# Designing a minibinder against a Rathayibacter VbhA domain

The target's only tryptophan sat in a loop at one end of the binding site, beside a helical surface that mixed hydrophobic patches with charged side chains. The target was an antitoxin VbhA domain-containing protein from Rathayibacter, possibly just one domain of it, and the binder was a helical minibinder of 69 residues. Every structure and effect described here came from computation, with no laboratory measurement.

Target sequence: MSFNSRRWQVRTIVARVQATAAVGTAGLDTAARADRKLEILRIADGVDAGRVSNDEAVAAFERLAEELRPHSEGSLGSAGC

Starting binder: SEEEDEGLSPEEREEREMERKSRAFTRRLLRVFRQIQRAARRGESTTELAREYDEIEREFLRTFRRLFQ

The two are predicted to dock like this:
Amino acid sequence: MSFNSRRWQVRTIVARVQATAAVGTAGLDTAARADRKLEILRIADGVDAGRVSNDEAVAAFERLAEELRPHSEGSLGSAGC
Amino acid sequence: SEEEDEGLSPEEREEREMERKSRAFTRRLLRVFRQIQRAARRGESTTELAREYDEIEREFLRTFRRLFQ
């Protein structure tokens, strides 16, 4: 069911906001922070262009935010998530 | 509300506005980010560009955080 293809659903904007805030508070060094910010922008650009669905964008933003949470132990072994 | 977006409902018009704003922020942020990358490759200071990026990003967060409450 891909008719949920409206480019920026509210939930997608919420996920982007949460990921953006997570990068800002994660205590990353300058290079890592820039890398995470660029990733957020790449996802957003894909949504704007219609190359990334809302479901795909939400999943990507949530994964990025999850990787930055203080209680993430390497995202449960980096492969088991 | 009167002669807007070609028959969109009020809710659809708001969503179009949010979409337009989100797209504009993405374009602004990408432009500044590319300037930061260029300055970094040239060994130039990125401090003021990073502040500009952060200011735009803060504006983005405020714009949309109030909308999803």

The starting binder's second helix ran from the target's Trp8, past Arg16, to Leu38 and Leu41. Its third helix covered the target's Ile13, Val14, Val17 and Thr20 and formed salt bridges with Lys37. A script chose the changes, all in the binder. Each candidate was built on and compared with the working design, meaning the best one up to that point.

## E57L

Once E57L was made, the predicted interaction with the target was severely undermined. The binder's Glu57, on helix 3, had rested against the target's Thr20 and formed a salt bridge with Lys37. The leucine candidate could not be placed reliably and was dropped. Leucine cannot pair with a lysine's charge, so losing the bridge was a likely cause.

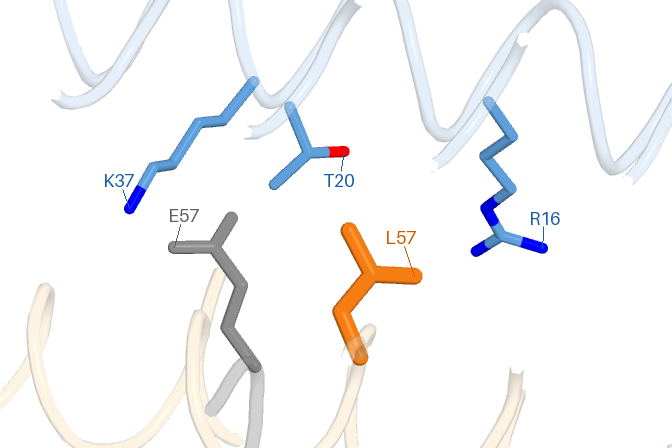
E57L near the target's Arg16, Thr20 and Lys37, with the old side chain in gray, the new one in orange and target residues in blue. Only one of the repeated predictions is pictured each time, with dashes for its possible hydrogen bonds; the text follows the consensus of the predictions, so the two can differ.

## F60W

For the binder carrying F60W, the modelled association was strongly disfavored relative to the working design. The binder's Phe60 had lain against the target's Arg16 and Val17 from helix 3. No trustworthy complex emerged with tryptophan, whose double ring may have been too bulky for that space. Phe60 stayed.

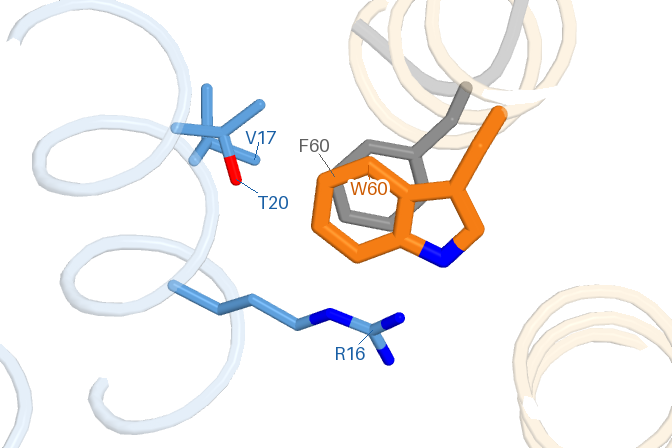
F60W beside the target's Arg16, Val17 and Thr20.

## E12I + T26R

The computed effect of E12I + T26R on binding was very unfavorable. On helix 2, the binder's Glu12 had only grazed the target's Arg6, whereas Thr26 had hydrogen-bonded to Arg16 and touched Ala44. The candidate's position on the target was uncertain, and it was discarded. A long, positive side chain beside the target's Arg16 was a plausible problem, although neither change was tested alone.

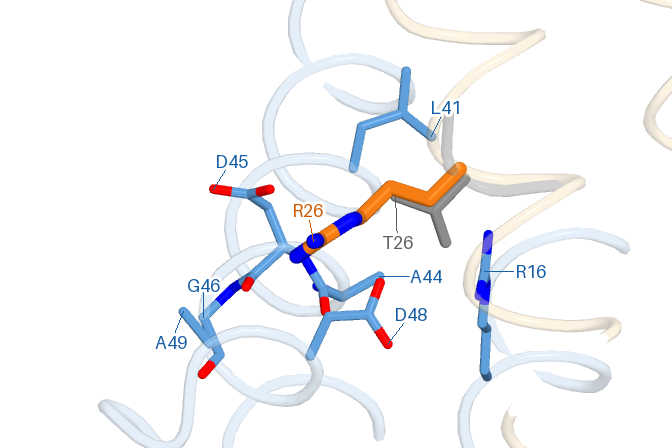
T26R, with the candidate laid onto the earlier design's pose, near the target's Arg16, Leu41, Ala44, Asp45 and Asp48.

## L30V + Q37M

The binder with L30V + Q37M was a weaker predicted hit than the working design. Further along helix 2, Leu30 had contacted the target's Leu41 and Asp45, and Gln37 had brushed Leu38. Valine is shorter than leucine and less suited to a helix, while methionine removes a polar amide. With no dependable pose, the loss could not be traced to either change, and both were dropped.

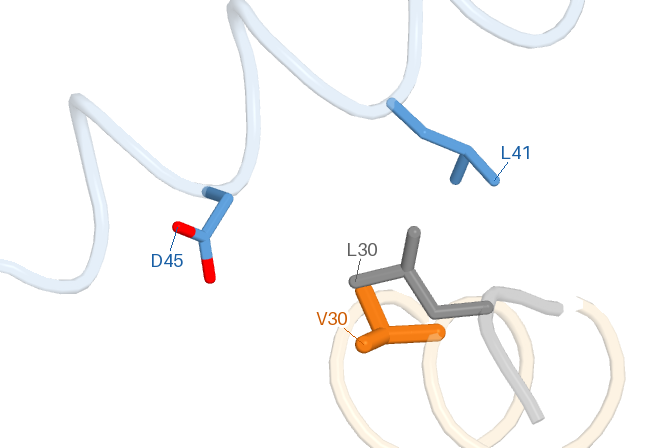
L30V beside the target's Leu41 and Asp45.

## L29R + E57R

For this binder, L29R + E57R was predicted to hinder binding greatly. The binder's Leu29 had made a hydrophobic contact with the target's Leu41, and Glu57 had paired with Lys37. The new arrangement could not be resolved, but the arginines would presumably have put a charge against a hydrophobic patch and turned an attraction into a repulsion. Neither was kept.

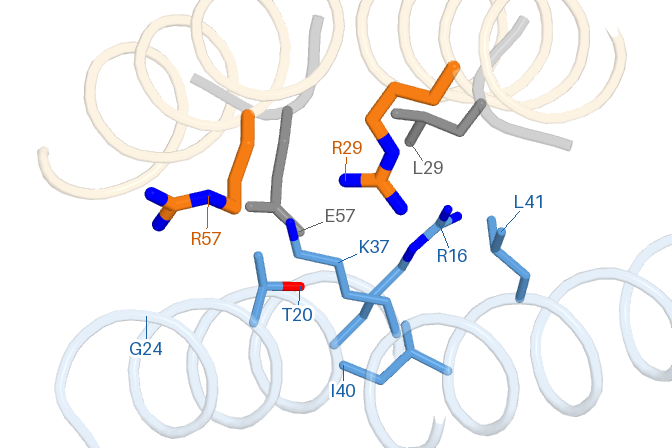
L29R and E57R near the target's Thr20, Lys37, Ile40 and Leu41.

## T26Y

The model suggested that T26Y left affinity lower than before. The binder's Tyr26 reached the target's Leu41, Ala44 and Asp45 and hydrogen-bonded to Asp45, but gave up the threonine's bond to Arg16. Elsewhere, the binder's Leu61 gained the target's Ala21, while Leu30 lost Leu41, Phe33 lost Ala34 and Phe68 lost Val14. The large ring appeared to win local contacts at the expense of the wider fit, and Thr26 was retained.

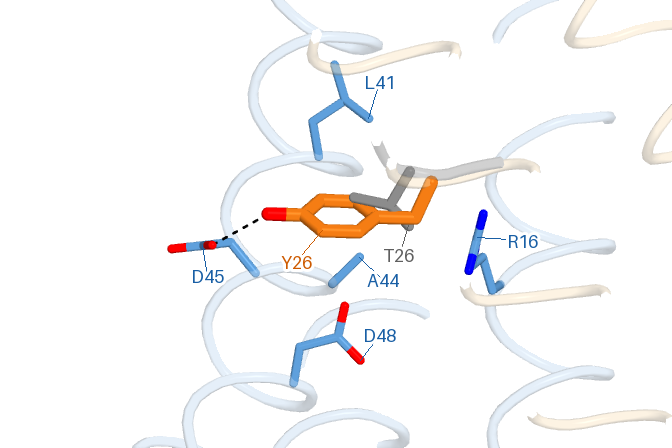
T26Y among the target's Arg16, Leu41, Ala44, Asp45 and Asp48.

## Y53W

Once Y53W was made, the predicted interaction was greatly strengthened. The binder's Tyr53, on helix 3, had covered the target's Lys37 and Leu41. Tryptophan kept both and extended to Leu38, probably because its broader ring buried more of the leucine patch along with the lysine's hydrocarbon stem. The binder's Thr26 also picked up the target's Asp48, while Phe33 lost Ala34. This candidate became the working design.

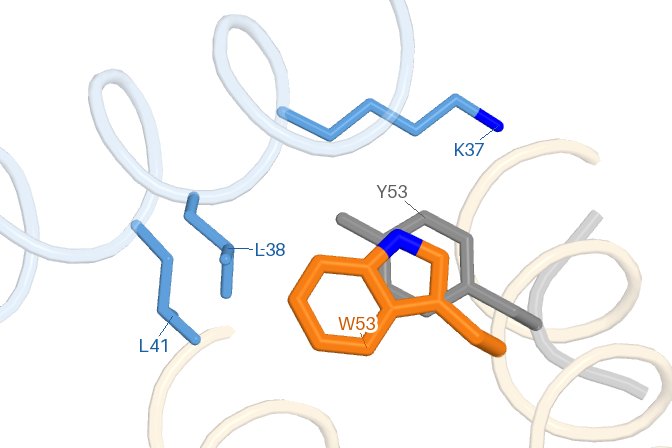
Y53W against the target's Lys37, Leu38 and Leu41.

## E15D + M18K

For the binder carrying E15D + M18K, the computed association was heavily disfavored. On helix 2, Glu15 had lightly touched the target's Val10, and Met18 had sat against it. Asp15 contacted the target's Arg6 instead, Lys18 only skimmed Ile13, and the binder's Glu19 lost its contact with Arg7. Replacing a hydrophobic methionine with a charge may have loosened this end of the interface, though the shorter acid could also have contributed. The pair was dropped.

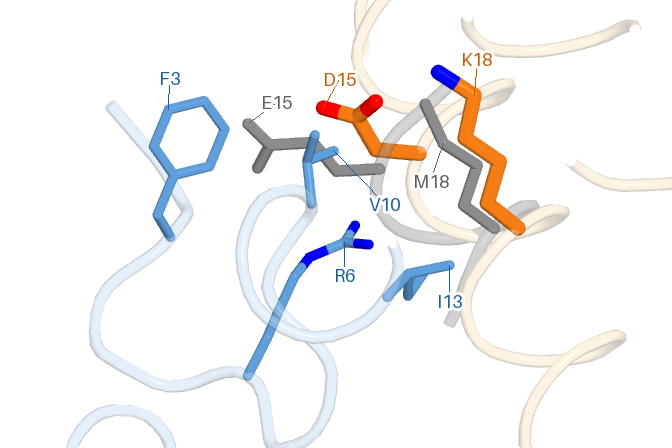
E15D and M18K near the target's Phe3, Arg6, Val10 and Ile13.

## E6A + L61I

The predicted effect of E6A + L61I on binding was favorable. Binder position 6, on helix 1, made no lasting target contact with either side chain. On helix 3, Ile61 kept the leucine's contacts with the target's Val17 and Thr20 and added Ala21. The branched side chain may have fitted this shallow surface well, but an indirect benefit from helix-friendly alanine was also possible. Both changes entered the working design.

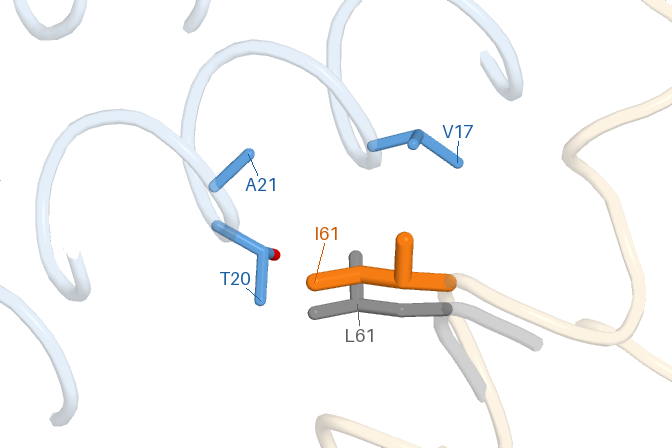
L61I against the target's Val17, Thr20 and Ala21.

## S22N + E57D

The binder with S22N + E57D was a stronger predicted hit than the working design. Like serine, the binder's Asn22 touched the target's Trp8 and Ile13 and hydrogen-bonded to Arg16, including a backbone bond. Asp57 kept the contact with the target's Thr20 and the salt bridge to Lys37, though it no longer lay against the lysine.

The gains appeared elsewhere. The binder's Glu19 bonded to the backbone of the target's Trp8, Phe60 reached Thr20, and the binder's own Arg16 met the target's Arg7, while Thr26 lost Asp48. A small shift in seating may have explained the improvement. Both changes were carried forward.

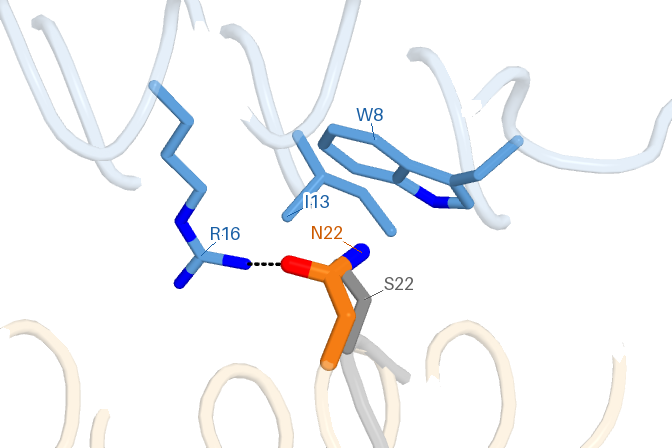
S22N beside the target's Trp8, Ile13 and Arg16.

## N22Y + W53D

For this binder, N22Y + W53D was expected to hinder binding severely, and no credible complex was obtained. Tyrosine put a large ring where the binder's Asn22 had fitted among the target's Trp8, Ile13 and Arg16. Aspartate removed the aromatic cover that Trp53 had given the target's Lys37, Leu38 and Leu41. Either could have accounted for the loss, and neither was kept.

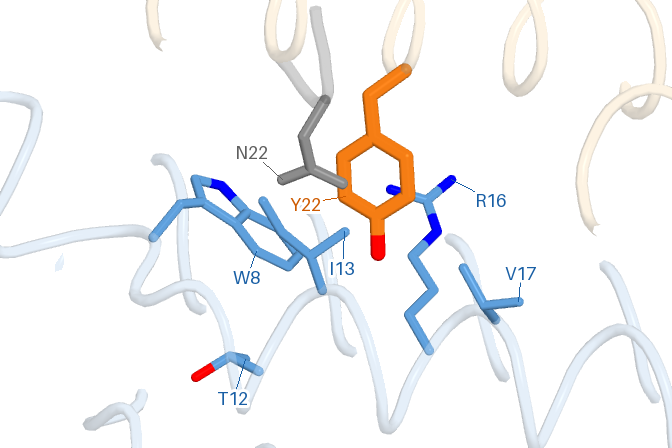
N22Y near the target's Trp8, Thr12, Ile13, Arg16 and Val17.

## L30D + F64L

The model suggested that L30D + F64L left affinity about where it was. The binder's Leu64 preserved the phenylalanine's contacts with the target's Ile13 and Val17. Asp30 gave up the leucine's contact with the target's Leu41 and sat near the like charge of Asp45. The binder's Met18 gained the target's Val10, while its Arg16 and Glu19 lost contacts with the Arg7–Trp8 loop. The contacts did not explain why these costs mattered so little. The working design was unchanged.

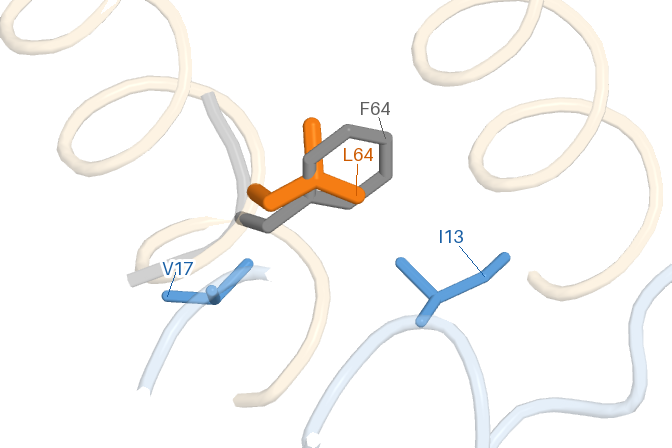
F64L against the target's Ile13 and Val17.

## D57E

Once D57E was made, the predicted interaction was preserved at about the working design's level. The binder's Glu57 kept the target's Thr20 contact and Lys37 salt bridge and again lay along the lysine, while Glu15 lost Val10 and Trp53 lost Leu38. Either acid seemed to serve, which pointed to S22N as the likelier source of the earlier gain from S22N + E57D. Asp57 remained.

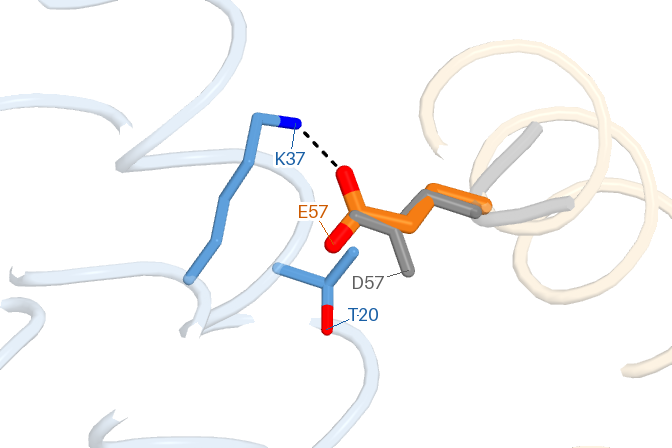
D57E beside the target's Thr20 and Lys37.

## N22E + L29F

For the binder carrying N22E + L29F, the modelled association was sharply disfavored, and its placement was unreliable. Glutamate might have attracted the target's Arg16, but it was longer than the binder's Asn22 and brought a charge next to the target's Trp8 and Ile13. Phenylalanine added bulk where Leu29 had met the target's Leu41. Crowding at either spot was possible, and the pair was discarded.

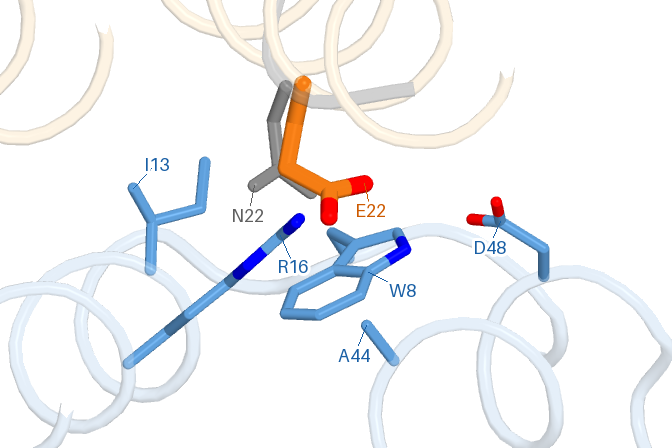
N22E, with the candidate laid onto the earlier design's pose, near the target's Trp8, Ile13, Arg16, Ala44 and Asp48.

## F64P

The computed effect of F64P on binding was strongly unfavorable. The binder's Phe64 had covered the target's Ile13 and Val17, whereas proline held no stable target contact. The binder's Met18 and Phe25 gained the target's Ile13 and Arg16, respectively, and contacts with Arg7 were lost. Proline lacks the backbone hydrogen needed within a helix, so it probably distorted helix 3 as well as removing hydrophobic cover. Phe64 stayed.

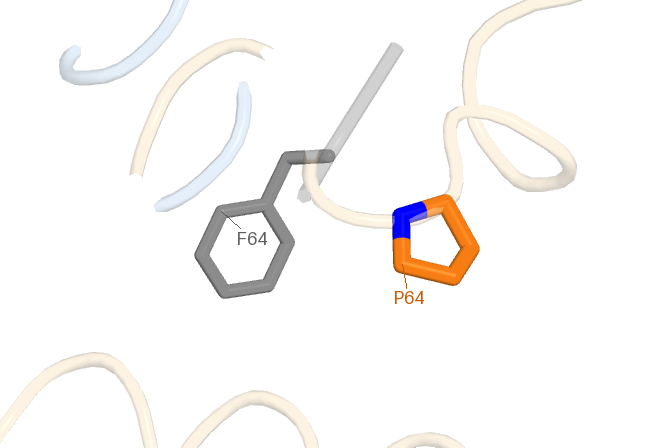
F64P, with the old binder laid onto the new pose and no target residue close enough to be drawn.

## D57N + F60Y

The binder with D57N + F60Y was a weaker predicted hit than the working design. Its Asn57 touched the target's Lys37 but could not form a salt bridge. Tyr60 kept the target's Arg16 and Val17 and added a hydrogen bond to Arg16, but both positions lost Thr20. The binder's Glu19, Asn22 and Arg23 also lost backbone hydrogen bonds with the target's Trp8, Arg16 and Arg6, respectively. The new bond apparently did not offset these losses, and the pair was dropped.

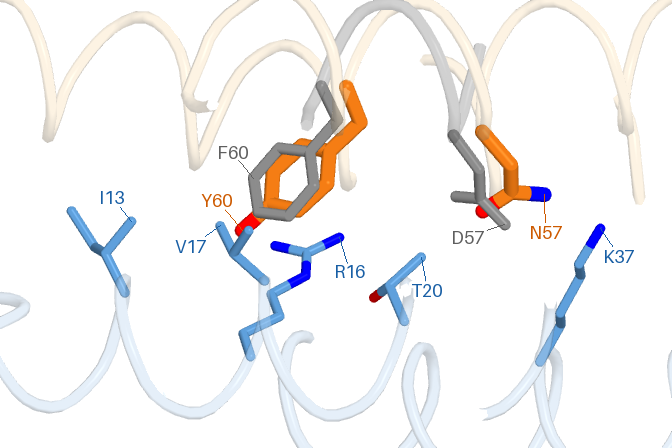
D57N and F60Y near the target's Ile13, Arg16, Val17, Thr20 and Lys37.

## F60L + I61L

For this binder, F60L + I61L was predicted to be roughly binding-neutral. Its Leu60 kept the target's Arg16 and Val17 but lost Thr20. Leu61 matched isoleucine's contacts, including Ala21, so that contact did not require isoleucine. The binder's Arg23 lost a bond to the backbone of the target's Asp48, and Leu67 lost Val10. Moderately sized hydrophobic residues seemed sufficient here, but the working design was unchanged.

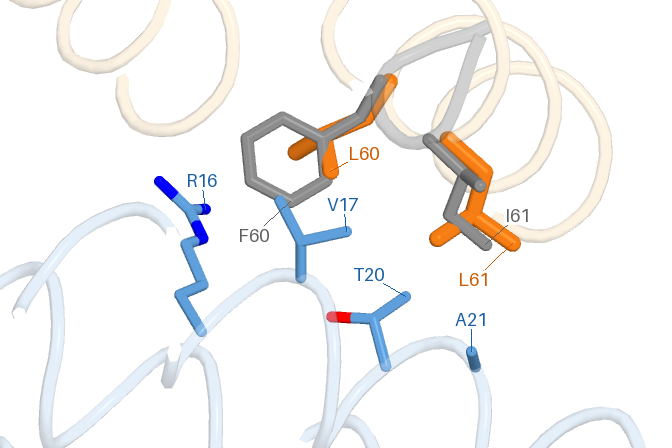
F60L and I61L against the target's Arg16, Val17, Thr20 and Ala21.

## The final design

The best design carried E6A + S22N + Y53W + E57D + L61I. Its predicted binding was far better than the starting binder's, and its interface was modelled with confidence.

Final binder: SEEEDAGLSPEEREEREMERKNRAFTRRLLRVFRQIQRAARRGESTTELAREWDEIDREFIRTFRRLFQ

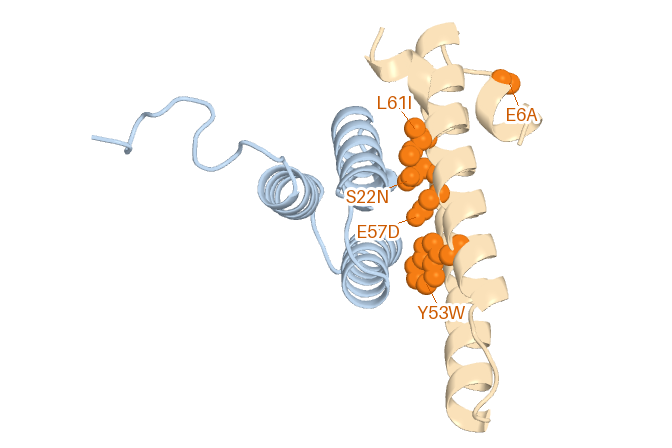
The whole final complex, with the target in pale blue, the binder in pale orange and the side chains that differ from the start as orange spheres.

## What the target wanted from a binder

The predictions favored a broad aromatic at binder position 53, over the target's Lys37, Leu38 and Leu41, where tryptophan gave the clearest gain from a single change. The binder's Leu29, Leu30 and Phe33 completed that patch, although position 30 tolerated aspartate in one paired change. Position 57 needed an acid, either aspartate or glutamate, facing the target's Lys37. The binder's Asp54 also bridged to that lysine and to Arg33.

Around the target's Arg16, the predictions favored compact hydrogen-bonding side chains, with asparagine at binder position 22 and threonine at 26. The binder's Glu19 and Arg23 held the Trp8 loop and formed salt bridges with the target's Arg7 and Asp48, respectively. Along the target's Ile13, Val17, Thr20 and Ala21, phenylalanine or leucine suited binder positions 60 and 64, and isoleucine or leucine suited 61.

The single changes to avoid were tryptophan at 60, tyrosine at 26, leucine at 57 and proline at 64. Paired changes also argued, less directly, against other non-acidic residues at 57, larger side chains at 22, tyrosine at 60 and charges at 18, 26, 29 or 53.